The target was a glutaredoxin domain-containing protein from unclassified Candidatus Bathyarchaeota.

Target sequence (residues named without a prefix): MFILTLYEVGLALKAIVYTTPTCPNCKVLERFLNELGVEYEEKNMLDLDVQTELIMMDVFTTSAPILRVGDKFLTIKELFNGGKLNVRLIKDVLGVEGSG

Starting antibody Fv (heavy chain H: and light chain L:, each numbered sequentially): VH: QVQLVESGGGVVRPGRSLRLSCAASGFDFSRKPMNWVRQAPGKGLEWVAYIRHNGSKKYYRDSVKGRFTISRDDSKNTLYLQMNSLRTEDTAVYYCARPIELYDEEYDFYYFEMVWGLGTTVTVSS VL: DIVMTQSPLSLSVTPGEPASISCRSSQSLLEMGEVNYLDWYLQKPGHSPQLLIYLASHRASGVPDRFSGSGSGTEYTLKISRVEAEDVGVYYCMQDEDTLLTFGQGTKLEIK

Modelled complex:
């Protein structure tokens, strides 16, 4: 049995950001991810295929943004705490150390 | 500490080209998006161009679209701005810049502070 | 694009007197009803811009308490309670919401 190290998994994980058109909270999240140099794919939650994907993964929220990293999903309630981006949680899920 | 040093500025006639360089050190350049910002004599700061890490996305202010190209060489830790069809209104000090992430523990905020290079002067005159 | 508009564009202030600078954004910088994504920078003569105020009202490290920021949504104010000679320079507001940077026109502060 081959077990991948945490380092290899953390560097290989790809993120997906689920957005809607005209989404201020999506701008805040994406700006943060961009400044950290995080690779991510953007998916539009208005697309029926995307909605089906989310339902099949037992993600039933209709509010953007949603951040997916591997099998983990962070919804707006987790991404924002008291109106502030939950940077510590996001970095932890992404496996990203603080940058200078 | 983050250091950004621009070069390649000069005096040129309208219609000519220049290529600016920005040497970066003190951080993992390959993982960071970068900006060019300019300041015309006696005028305010004006964003010019942005490039994501890996070069996957580039954005330009409208007045330079089609004339300027931002690029990066991560193996050399260098950001570039190729400026073609220069106009007198492009005369400015050009800075490379990026935000650094900072954390305020008292309020549990993350915020950004811009770090600027030294600047390189471009003069476009007849 | 978010347009940032400052007023006044120039101030001449007697040392010890207050100063006030306004910044208006073309769209709200207030997110989730809690955070205003607006920063203030000072560019002293011969220097690069330095952060004064982040997220509308928080002083950056080392910034004297005579500087304060306020405002919400589309309207923001930077106040200096008592201007000192070292405060000379150009003040910029900058939105901190969108990846693409936008600045106000700048407000030049001079000592009378």

All structures and binding effects described here were computed, not measured.

## Round 1: L:E97L

The change L:E97L, in CDR-L3, left predicted binding about the same. L:Glu97 had only grazed target Pro24, Lys27, Val28 and Arg31, whereas leucine packed against Pro24 and Lys27. Other contacts came and went, including the loss of L:Asp96's backbone hydrogen bond to Arg31, so gains and losses may have cancelled. The starting design remained the baseline.

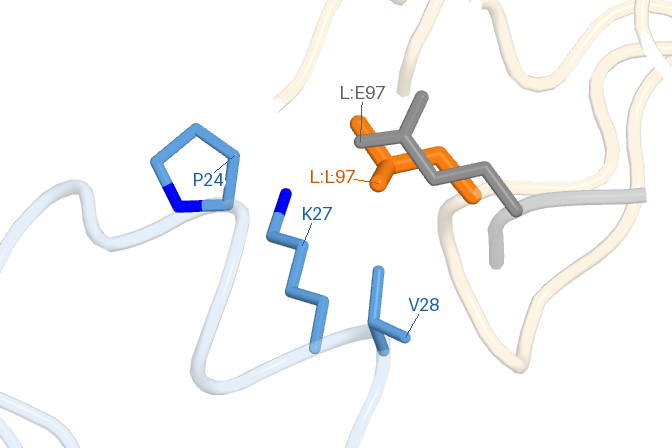
L:E97L is shown beside target Pro24, Lys27 and Val28, with the old side chain gray, the new one orange and the target residues blue. The close-ups each come from a single predicted structure, whose polar contacts are dashed; the text counts only contacts that most of the models share.

## Round 2: H:Y107K

Predicted binding was essentially unchanged by H:Y107K in CDR-H3. Both tyrosine and lysine made a backbone hydrogen bond to target Lys84. A backbone contact need not depend on the side chain, which probably explains the tolerance. The change was not kept.

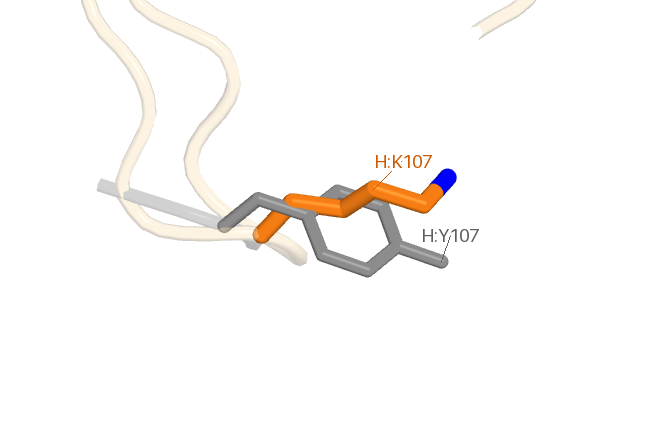
H:Y107K is shown with no target residue near enough to be drawn.

## Round 3: L:Y37D

With L:Y37D in CDR-L1, predicted binding was weaker, and the baseline stayed. L:Tyr37 had rested against target Val28, but the variant could not be placed reliably on the target. A short, charged aspartate was probably a poor substitute for a ring covering a nonpolar side chain.

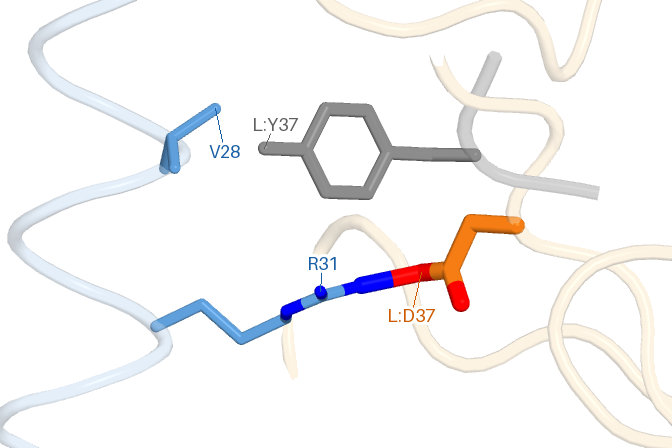
L:Y37D is shown with target Val28 and Arg31.

## Round 4: H:F109M

In CDR-H3, H:F109M made little difference to predicted binding and was set aside. Methionine lay against target Lys84 as phenylalanine had, although H:Glu101 lost its packing with Phe32. Either residue can contact the hydrocarbon stretch of a lysine, so an aromatic ring appeared unnecessary.

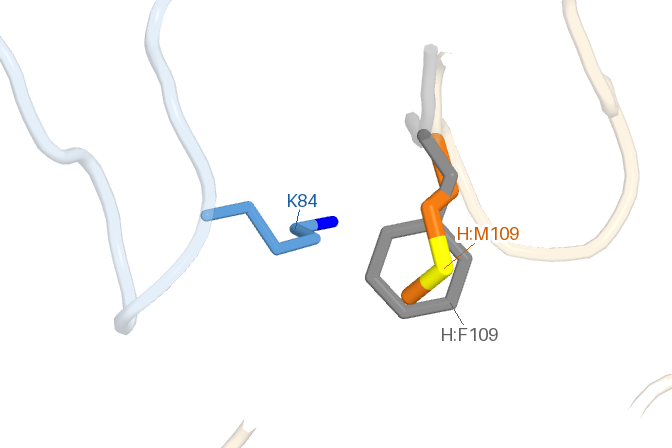
H:F109M is shown next to target Lys84.

## Round 5: H:I100E, H:L102Q and L:D96N

Combining H:I100E and H:L102Q in CDR-H3 with L:D96N in CDR-L3 weakened predicted binding. Neither H:Ile100 nor H:Leu102 had touched the target consistently, while L:Asp96 had held target Arg31 through a salt bridge and a backbone hydrogen bond.

The variant gave no dependable model of the complex. Removing the aspartate's charge could have mattered, as could making two loop residues polar, but the effects could not be separated. The baseline was retained.

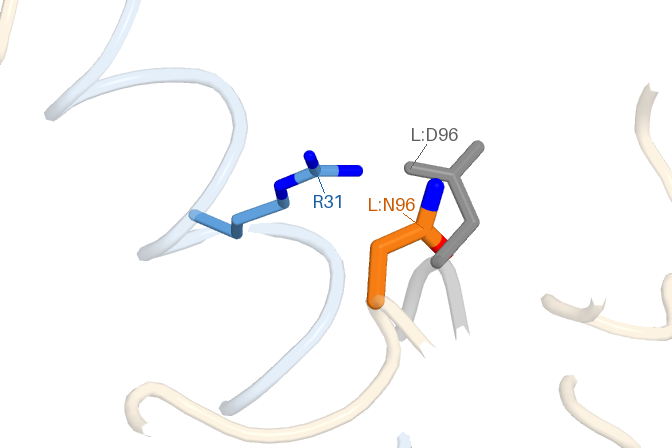
L:D96N is shown near target Arg31, with the variant laid onto the earlier design's pose.

## Round 6: H:Y103D, L:E31W and L:D96Q

The trio H:Y103D, L:E31W and L:D96Q gave weaker predicted binding and was dropped. In the baseline, H:Tyr103 of CDR-H3 hydrogen-bonded to target Arg88, L:Glu31 of CDR-L1 lay against Pro24, and L:Asp96 paired with Arg31. All three sites were altered at once and the variant's placement was uncertain, so no single change could be blamed.

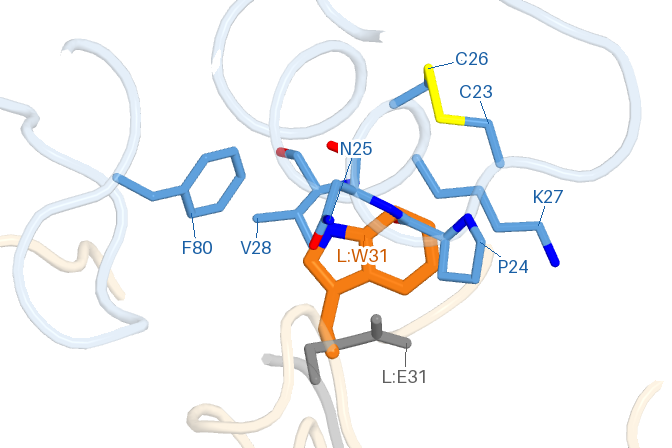
L:E31W is overlaid on the earlier design's pose, with target Cys23 through Val28 and Phe80.

## Round 7: H:P99Y

Predicted binding became weaker with H:P99Y in CDR-H3, so proline stayed. H:Pro99 had packed against Glu35 on a target helix, and no reliable arrangement emerged for the tyrosine variant. The broad, rigid ring may have fitted this space poorly, while offering no charge to complement the glutamate.

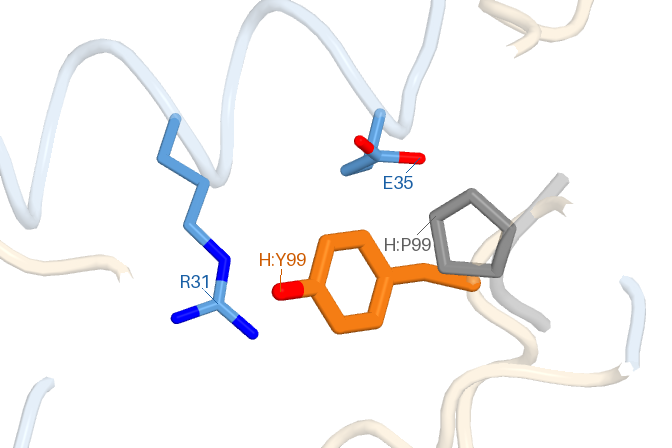
H:P99Y is shown with target Arg31 and Glu35.

## Round 8: H:F112H

The CDR-H3 change H:F112H weakened predicted binding and was not adopted. H:Phe112 had nestled against target Arg31, Phe32 and Glu35. The variant could not be positioned with confidence, but histidine is smaller and more polar, and it probably suited Phe32 and the neighboring hydrocarbon stems less well.

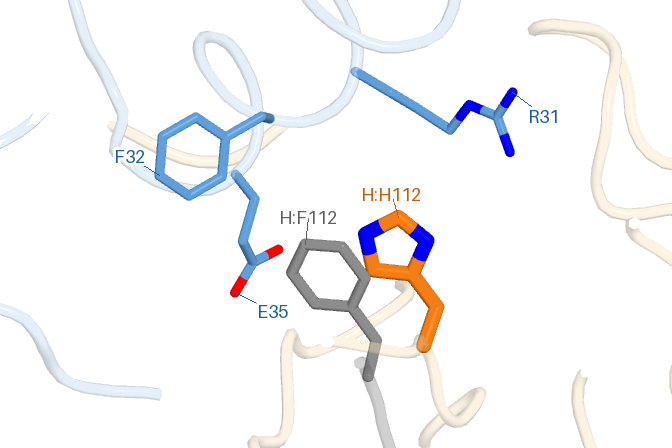
H:F112H is shown among target Arg31, Phe32 and Glu35.

## Round 9: L:E31I

With L:E31I in CDR-L1, predicted binding was far stronger. Glutamate had packed only against target Pro24, whereas isoleucine also reached Asn25, Val28 and Phe80. This patch is largely nonpolar, so a branched hydrocarbon could plausibly cover it without the cost of burying a charge.

Nearby, L:Tyr37 gained a hydrogen bond to the backbone of Gly83, L:Val35 packed against that glycine, and L:Glu97 settled against Pro24. The heavy chain lost some contacts, including backbone hydrogen bonds to target Gly37 and Lys84. This variant became the baseline.

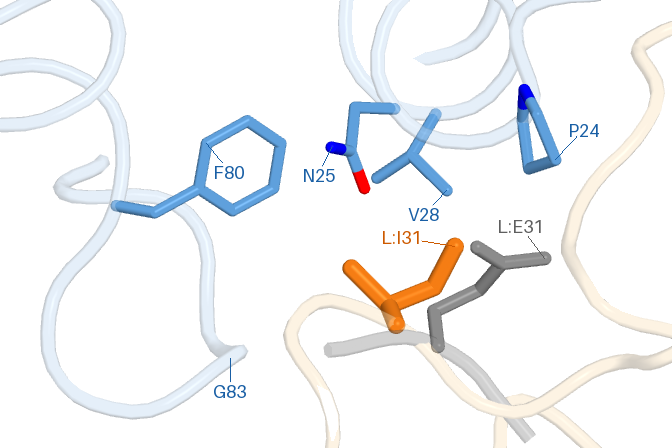
L:E31I is shown with target Pro24, Asn25, Val28, Phe80 and Gly83.

## Round 10: H:Y50F

Removing a hydroxyl from CDR-H2 through H:Y50F made predicted binding weaker. H:Tyr50 had only brushed target Asn34 and Glu35, and phenylalanine packed against Asn34. These contacts did not explain the loss. Tyrosine was retained.

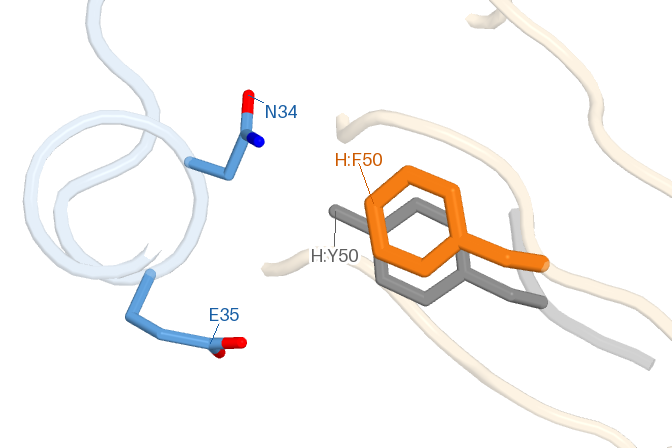
H:Y50F is shown beside target Asn34 and Glu35.

## Round 11: H:P33A, H:I100Q and L:E97L

Together, H:P33A, H:I100Q and L:E97L left predicted binding level with the baseline. In CDR-H1, alanine scarcely reached target Asn34 and Glu35, where proline had packed. Glutamine lost the contact that H:Ile100 made with Gly100 in this baseline. L:Leu97 kept the packing against Lys27 but gave up Pro24 and Val28.

H:Tyr107 meanwhile regained its backbone hydrogen bond to Lys84. The lost contacts may have been minor or compensated, and none of the changes was carried forward.

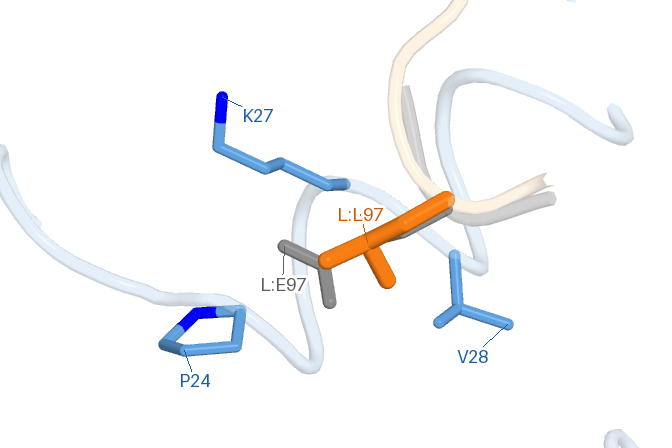
L:E97L is shown with target Pro24, Lys27 and Val28.

## Round 12: L:Y37F

Predicted binding was weaker after L:Y37F, and the baseline stood. Phenylalanine preserved the packing against target Val28 but had no hydroxyl to bond with the Gly83 backbone. Elsewhere, H:Asp108 gained a salt bridge to Lys84 and H:Ile100 lost contact with Gly100. Taken with the aspartate in round 3, this suggested that the position needed both the ring and the hydroxyl of tyrosine.

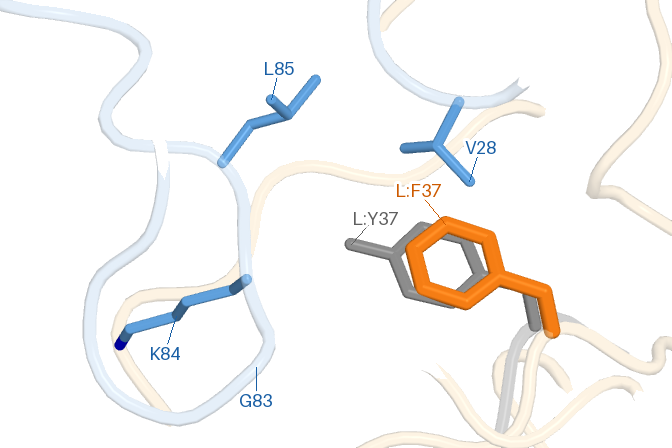
L:Y37F is shown with target Val28, Gly83, Lys84 and Leu85.

## Round 13: H:P99R

The change H:P99R strengthened predicted binding and entered the baseline. Where proline had simply packed against target Glu35, arginine added a salt bridge to it and also lay against target Arg31. L:Tyr37 gained packing with Arg31 too.

Bringing two arginines close could be repulsive, but the salt bridge and added packing apparently outweighed that cost. Unlike the tyrosine of round 7, arginine offered flexibility and a charge complementary to Glu35, which may explain their different outcomes.

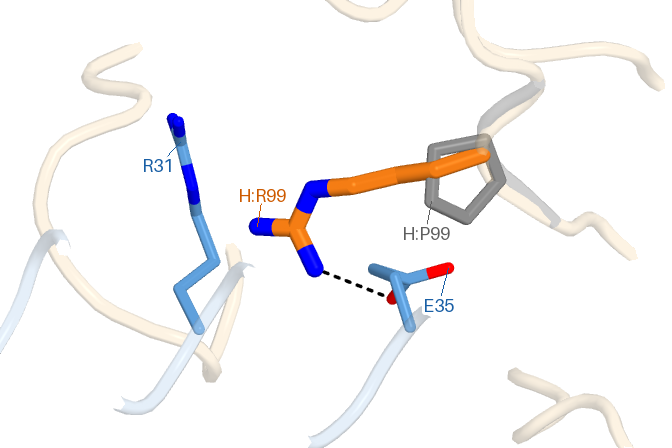
H:P99R is shown beside target Arg31 and Glu35.

## Round 14: H:P33L, H:F109T and L:D96N

Making H:P33L, H:F109T and L:D96N together gave stronger predicted binding. H:Leu33 kept proline's contact with target Asn34 but not with Glu35. H:Thr109 still packed against Lys84 and added a hydrogen bond, as its hydroxyl allows. L:Asn96 traded the salt bridge to Arg31 for a hydrogen bond and preserved the backbone bond.

Elsewhere, hydrogen bonds formed from H:Arg31 to Gly37, H:Tyr110 to Arg88 and L:Met32 to Asn25, while those from H:Lys32 to Glu35 and H:Asp108 to Lys84 disappeared. All three changes joined the baseline, though none could be credited alone. L:D96N had also been part of the losing set in round 5, which shows how little a combination reveals about one member.

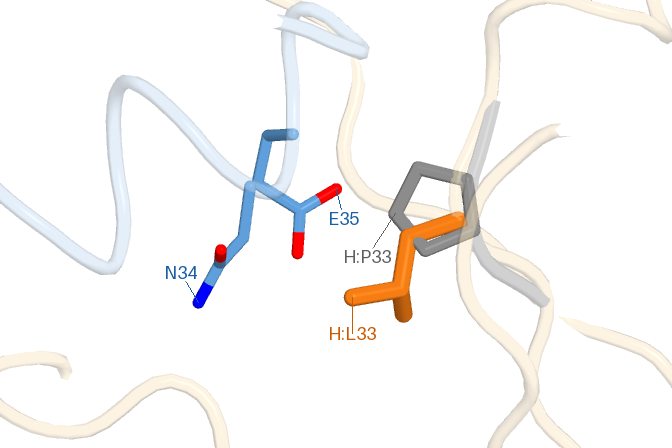
H:P33L is shown with target Asn34 and Glu35.

## Round 15: H:Y110E, L:N96D and L:E97L

Predicted binding held roughly steady with H:Y110E, L:N96D and L:E97L. In CDR-H3, glutamate kept H:Tyr110's packing against target Val87 but lost both the packing and the hydrogen bond with Arg88. L:Asp96 restored the salt bridge to Arg31, and L:Leu97 touched Pro24 and Lys27 but no longer Val28. Opposing effects may have balanced, and the baseline was left as it was.

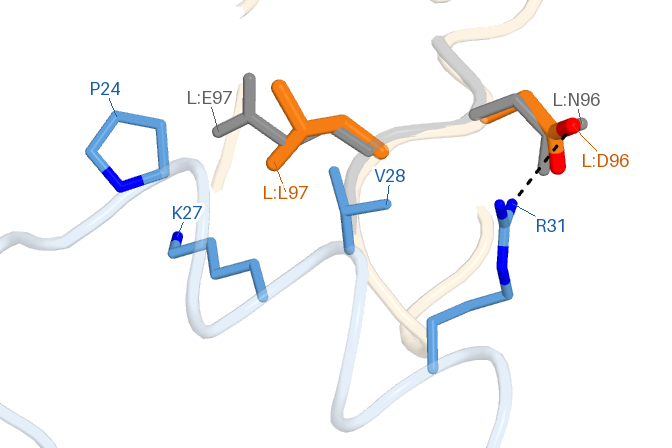
L:E97L and L:N96D are shown with target Pro24, Lys27, Val28 and Arg31.

## Round 16: L:D98N

The CDR-L3 change L:D98N had no clear effect on predicted binding and was not kept. Asparagine stayed against target Lys27 without aspartate's salt bridge, and L:Gln27 and L:Glu97 also lost contacts with that lysine. L:Ile31 gained packing against Gly83. The charge pair may have contributed little, as often happens where water competes for both partners.

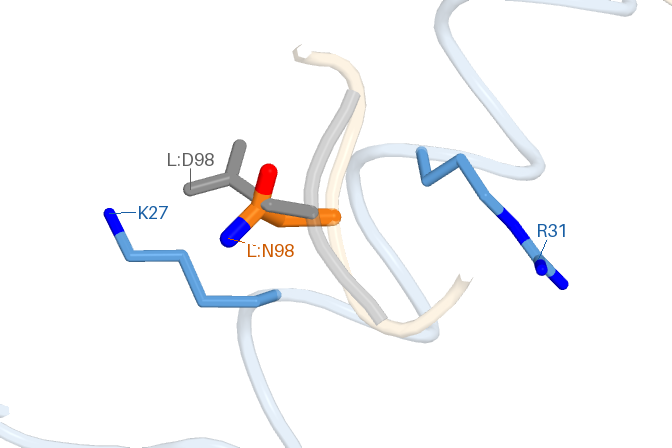
L:D98N is shown beside target Lys27 and Arg31.

## The final design and what the target favors

The best design overall came from round 14. It carried L:E31I, L:D96N, H:P33L, H:P99R and H:F109T, its interface was modelled with confidence, and its predicted binding was far stronger than that of the start.

Final sequence: VH: QVQLVESGGGVVRPGRSLRLSCAASGFDFSRKLMNWVRQAPGKGLEWVAYIRHNGSKKYYRDSVKGRFTISRDDSKNTLYLQMNSLRTEDTAVYYCARRIELYDEEYDTYYFEMVWGLGTTVTVSS VL: DIVMTQSPLSLSVTPGEPASISCRSSQSLLIMGEVNYLDWYLQKPGHSPQLLIYLASHRASGVPDRFSGSGSGTEYTLKISRVEAEDVGVYYCMQNEDTLLTFGQGTKLEIK

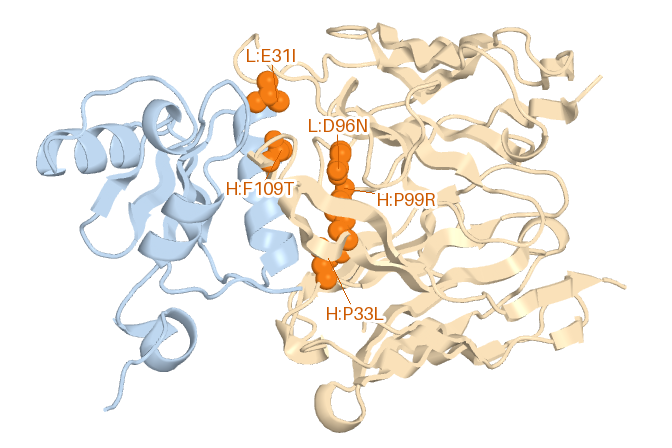
The whole final complex is shown with the target pale blue, the binder pale orange and the side chains that differ from the start as orange spheres.

On the light chain, the predictions favored a branched nonpolar residue, L:Ile31, against target Pro24, Asn25, Val28 and Phe80. Beside it they favored L:Tyr37, with a ring for Val28 and a hydroxyl for the backbone around Gly83. On the heavy chain, they favored the long, positive H:Arg99 opposite Glu35 and the nonpolar ring of H:Phe112 against target Arg31, Phe32 and Glu35.

Leucine at H:33 against Asn34, threonine at H:109 bonding to Lys84 and asparagine at L:96 bonding to Arg31 were supported only as a set. Positions H:107, L:97 and L:98 tolerated the replacements tried.

The predictions argued against leaving a glutamate at L:31, removing the ring or hydroxyl at L:37, placing tyrosine at H:99 or making H:112 more polar. They also favored keeping the hydroxyl of H:Tyr50, although no target contact accounted for that preference.